User: A histidine stands on a helix of this target, near loops rich in arginine. What is the protein, and what is meant to bind there?

Advisor: It is a pentapeptide repeat-containing protein from Mariprofundus, possibly just one domain, paired with a 65-residue, two-helix minibinder. Every structure and outcome here is computed, and none is a laboratory measurement.

Target: MEDVTDNPLKKKICRLLQDGMVEEVNTLLAGRDVFSLAGANLRSANLQGLHANGIDFSNAYFRSANLKGLDMRSCTLEGASLHGAKIAGTYFPEELMPDEILLSVSHGTRLRYR

User: This is the starting binder: QSEEELEELIEIKDEFQEKYYTEFYDALYELGMSTSEIRKIFEKYFGDFDEKLLEMLKESAEENQ

How does it sit?

Advisor: Its first helix runs from the target's R63, past Y61 and S81, to R110, R112 and R114. Its second lies against the target's helical D99, L102, L103 and H107. Each variant is compared with the parent, the best design so far.

User: What does Y21M do in the binder's first helix?

Advisor: Predicted affinity holds level, so the parent stays. Tyrosine rests against the target's H107, while methionine only grazes H107 and T109. The ring appears dispensable.

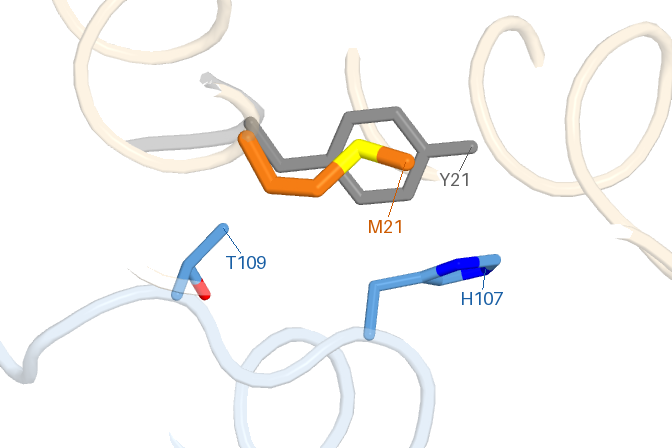
Y21M beside H107 and T109, with the old side chain gray, the new one orange and target residues blue. The close-ups each come from a single predicted structure, whose polar contacts are dashed; the description keeps to bonds found in a majority of the models.

User: And D14N+E18M+F42N?

Advisor: It scores below the parent, with no reliable placement. In the parent, D14 forms a salt bridge with the target's R63, E18 hydrogen-bonds to S81, and the second helix's F42 covers L103, H107 and T109. Losing charge or nonpolar cover could each matter.

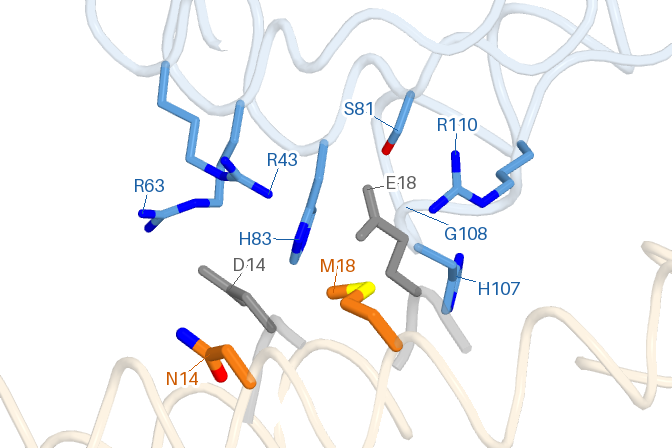
E18M and D14N laid onto the parent's pose, near target R43, R63 and S81.

User: What about G47Q, in the second helix?

Advisor: The prediction is about the same, and the mutation is not kept. Glutamine, like glycine, merely brushes the target's H107. Binder T22 stops packing on R110, and F42 on T109, at no evident cost.

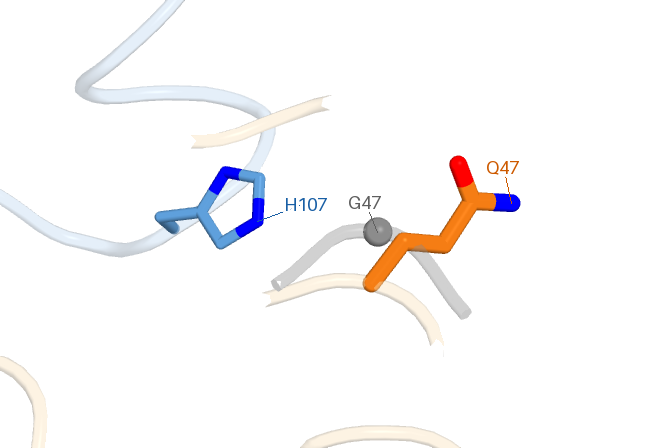
G47Q beside target H107.

User: How does E18Q+Y25L+D26E fare?

Advisor: Predicted affinity falls, and the pose is uncertain. Besides altering E18, this removes Y25's hydrogen bonds to the target's E100 and R114, which leucine cannot make. It also lengthens D26, the salt-bridge partner of R112 and R114. Their separate effects are unknown.

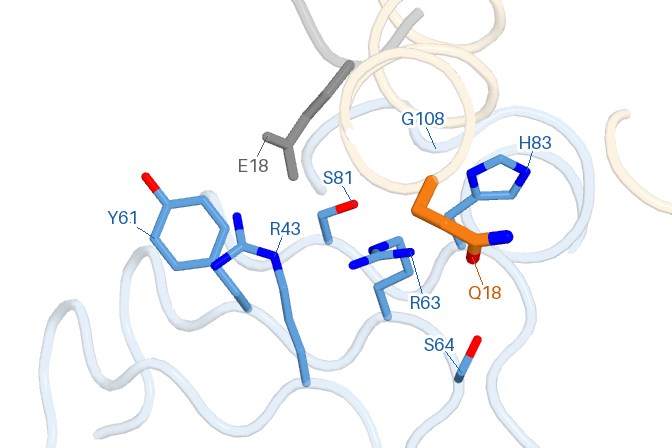
E18Q laid onto the parent's pose, near target Y61, R63 and S81.

User: What happens with Y21W+D26G+F42S?

Advisor: This variant scores below the parent and has no dependable pose. It adds bulk beside the target's H107, deletes D26's charge and strips F42's ring from L103. Glycine may also weaken the first helix.

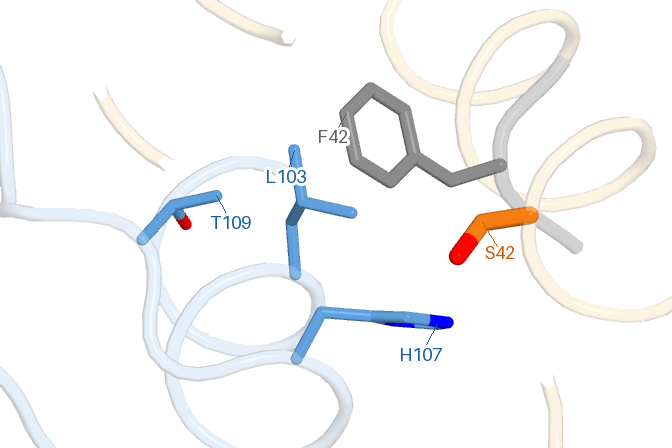
F42S with target L103, H107 and T109.

User: And E11W, early in the first helix?

Advisor: Predicted affinity is essentially unchanged, so the parent stands. Glutamate skims the target's R63, whereas tryptophan lies against R43. Binder E18 loses its packing on S81, perhaps offsetting the new contact.

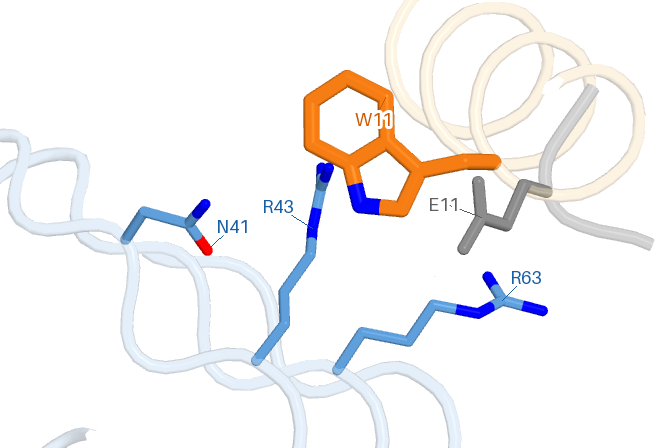
E11W near target N41, R43 and R63.

User: What of D14K+E18D+F46W?

Advisor: Predicted affinity drops, with no trustworthy placement. Lysine puts positive charge where D14 pairs with the target's R63, a plausible source of repulsion. However, the variant also shortens E18 beside S81 and enlarges the second helix's F46 near H107.

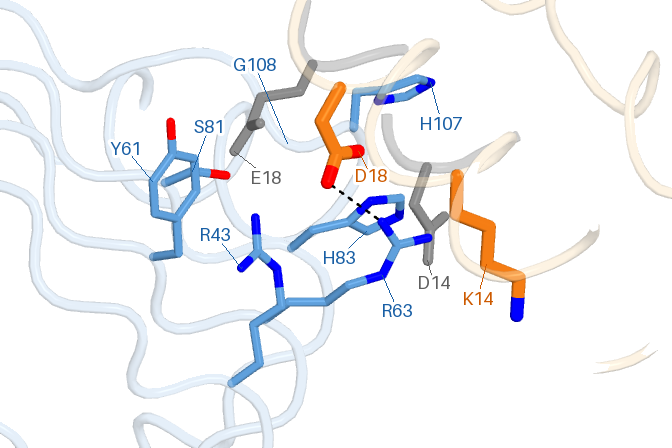
E18D and D14K near target Y61, R63 and S81.

User: What does R39L do in the second helix?

Advisor: Predicted affinity rises, and this becomes the parent. Arginine packs against the target's D99, L102 and L103 and forms a salt bridge with D99. Leucine keeps the packing without the bridge. A compact nonpolar side chain probably suits those target leucines better.

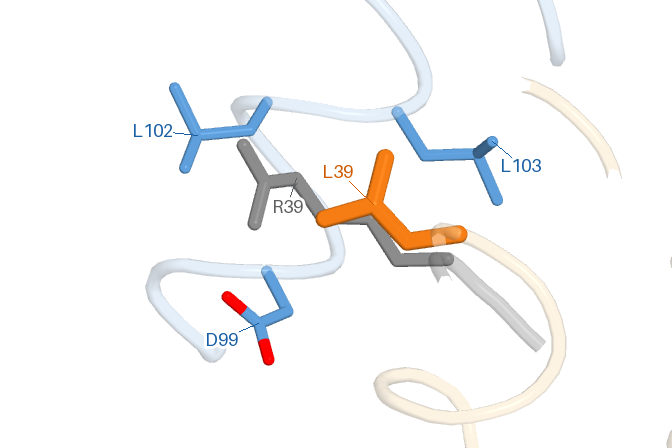
R39L against target D99, L102 and L103.

User: How about E18M+Y21M+A27L?

Advisor: It scores below the new parent and is set aside. M18 packs on the target's Y61, S81 and R110, but gives up glutamate's hydrogen bond to S81 and the salt bridge to R110 seen in this parent. M21 only skims H107, and position 27 stays off the target. Binder E15 gains contact with Y61, while Y25 and F42 lose T109. The cause is not isolated.

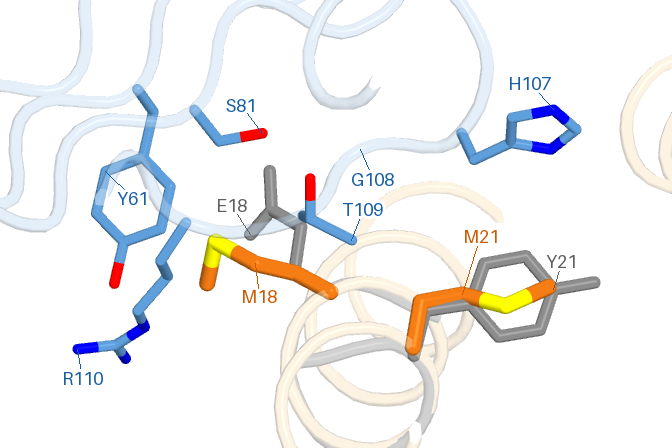
E18M and Y21M near target Y61, S81, H107 and R110.

User: And E11M+Y21M+E43D?

Advisor: This scores above the parent, and all three mutations carry forward. In the second helix, E43 hardly reaches the target's H107, but the shorter D43 hydrogen-bonds to it, including through backbone. M11 loses glutamate's faint touch on R43, and M21 loosens contact with H107. Binder D14 gains a salt bridge to R43, while E18 loses its bridge to R110 and F42 leaves T109. The new polar contacts may explain the gain, though no mutation can be credited alone.

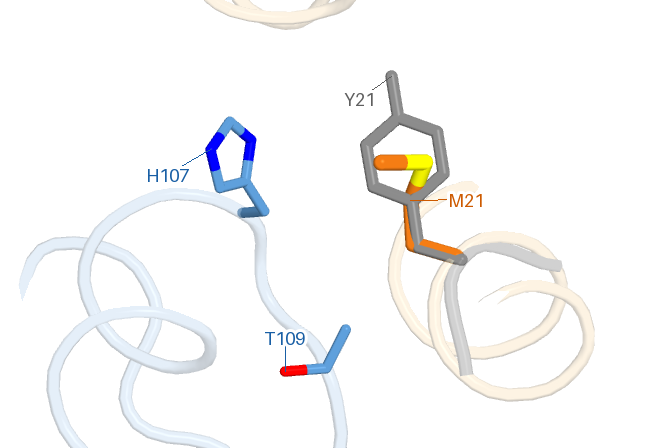
Y21M beside target H107 and T109.

User: What about E18M+T35P+F42L?

Advisor: Predicted affinity falls steeply, and no pose is convincing. Proline replaces T35, which rests on the target's D99 and E100, and could distort the second helix. The variant also removes F42's ring from L103 and H107, and E18's hydrogen bond to S81.

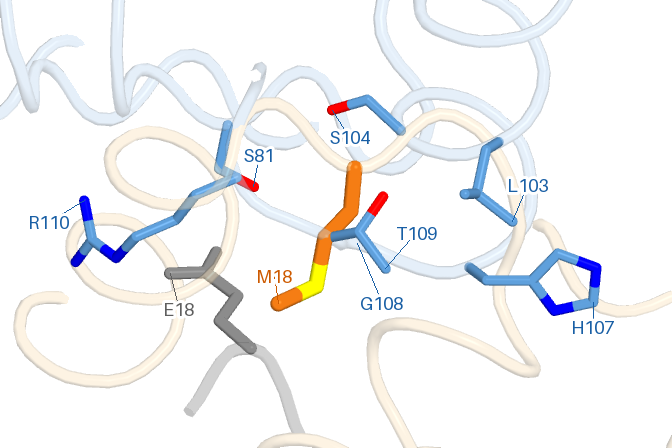
E18M laid onto the parent's pose, near target S81, G108 and R110.

User: How does D14N+S36D+F42T do?

Advisor: It scores far below the parent, without a settled pose. Asparagine cannot keep D14's salt bridges to the target's R43 and R63. Aspartate puts like charge where the second helix's S36 hydrogen-bonds to D99, and threonine offers L103 less cover than F42. All three could contribute.

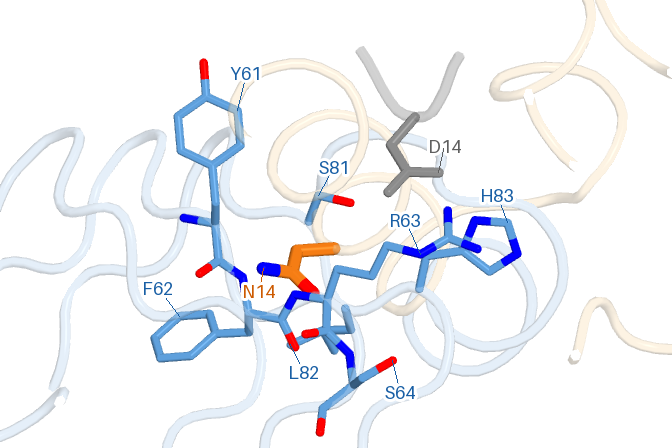
D14N laid onto the parent's pose, near target Y61, R63 and H83.

User: And E18M+M56I+E62K?

Advisor: Predicted affinity rises, making this the parent. E18 hydrogen-bonds to the target's S81 and touches G108, whereas M18 packs across Y61, S81 and R110. Positions 56 and 62, in the second helix, make no lasting target contact before or after. Methionine may fit well now that glutamate has no R110 bridge to lose. Still, E18M also appears in losing variants, and the distant mutations could matter.

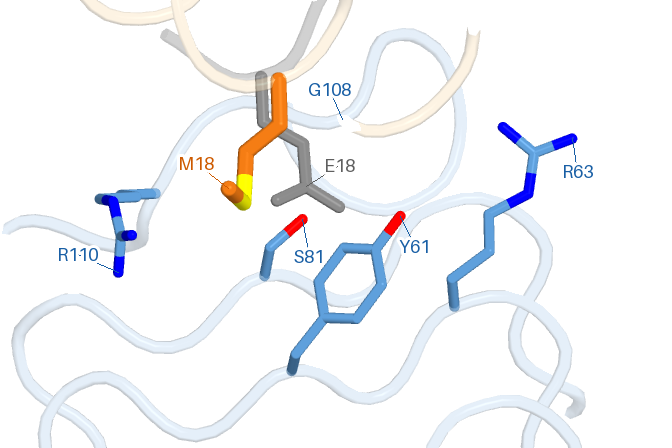
E18M with target Y61, S81 and R110.

User: What does Q17R+Y25L+F42Y do?

Advisor: Predicted affinity falls sharply, leaving the pose unresolved. In the first helix, arginine adds positive charge where Q17 brushes the target's R63 and H83. Leucine cannot reproduce Y25's hydrogen bonds and probably covers less of L103, T109 and R112. Tyrosine adds a hydroxyl where F42 meets L103 and H107.

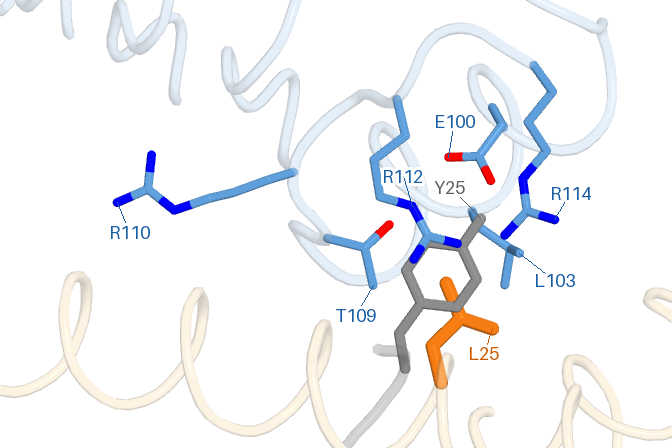
Y25L among target E100, L103, R112 and R114.

User: And F46I?

Advisor: It scores below the parent and is not kept. Isoleucine packs on the target's H107, which phenylalanine only grazes, so the contacts do not explain the loss.

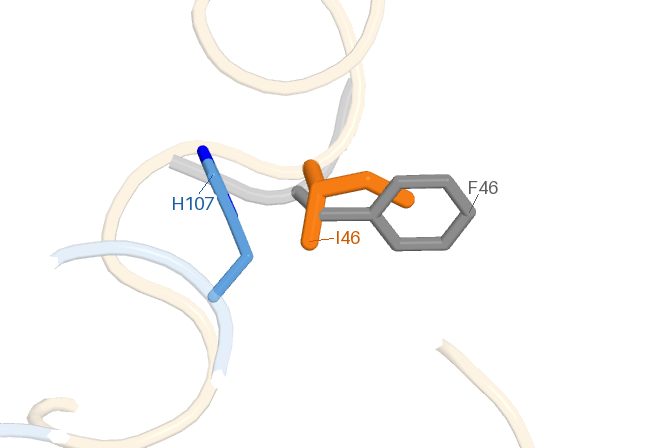
F46I beside target H107.

User: What about M11E+K13A+Y29K?

Advisor: It lands far below the parent, with no credible placement. All three sit in the first helix. In this parent, M11 packs on the target's R43, K13 lies near the like-charged R63, and Y29 rests on R114. Removing K13 should ease repulsion, but lysine at 29 trades a ring for positive charge beside R114. That is a plausible cause, though unproven.

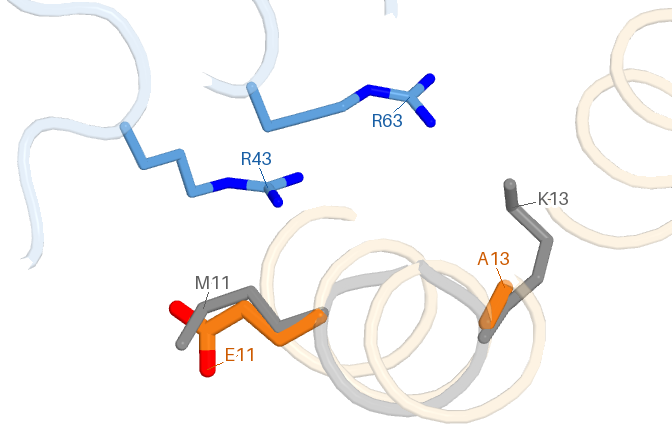
M11E and K13A laid onto the parent's pose, near target R43 and R63.

User: Which design is best overall?

Advisor: The one carrying E11M+E18M+Y21M+R39L+E43D+M56I+E62K. It scores far above the start, with a confidently predicted interface.

Its sequence is: QSEEELEELIMIKDEFQMKYMTEFYDALYELGMSTSEILKIFDKYFGDFDEKLLEILKESAKENQ

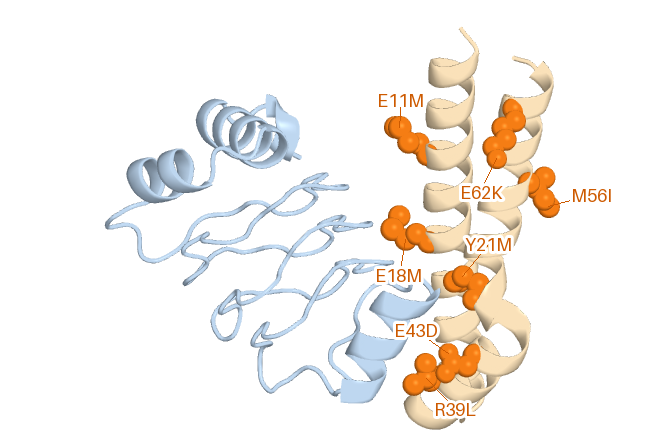
The final complex, with the target pale blue, the binder pale orange and side chains that differ from the start as orange spheres.

User: So what does this target want from a binder?

Advisor: The predictions favor acids facing its arginines: binder D14 at R43 and R63, D26 at R112 and R114, and D50 at R63. They favor aromatic rings at Y25, which also hydrogen-bonds to E100 and R114, at Y29 against R114, and at F42 over L103 and H107. Small polar residues supply further hydrogen bonds: T22 to the R110 backbone, S36 to D99 and D43 to H107.

The clearest single preference is leucine over arginine at binder position 39, against L102 and L103. Methionine at 18 suits Y61, S81 and R110 only in some combinations, while positions 11, 21 and 47 tolerate the changes tried alone.

The predictions disfavor isoleucine at 46. Every variant replacing D14, Y25, D26, Y29 or F42 also scores lower, though always alongside other mutations. With that same caveat, they argue against proline at 35, an acid facing the target's D99, and new positive charge beside its arginines.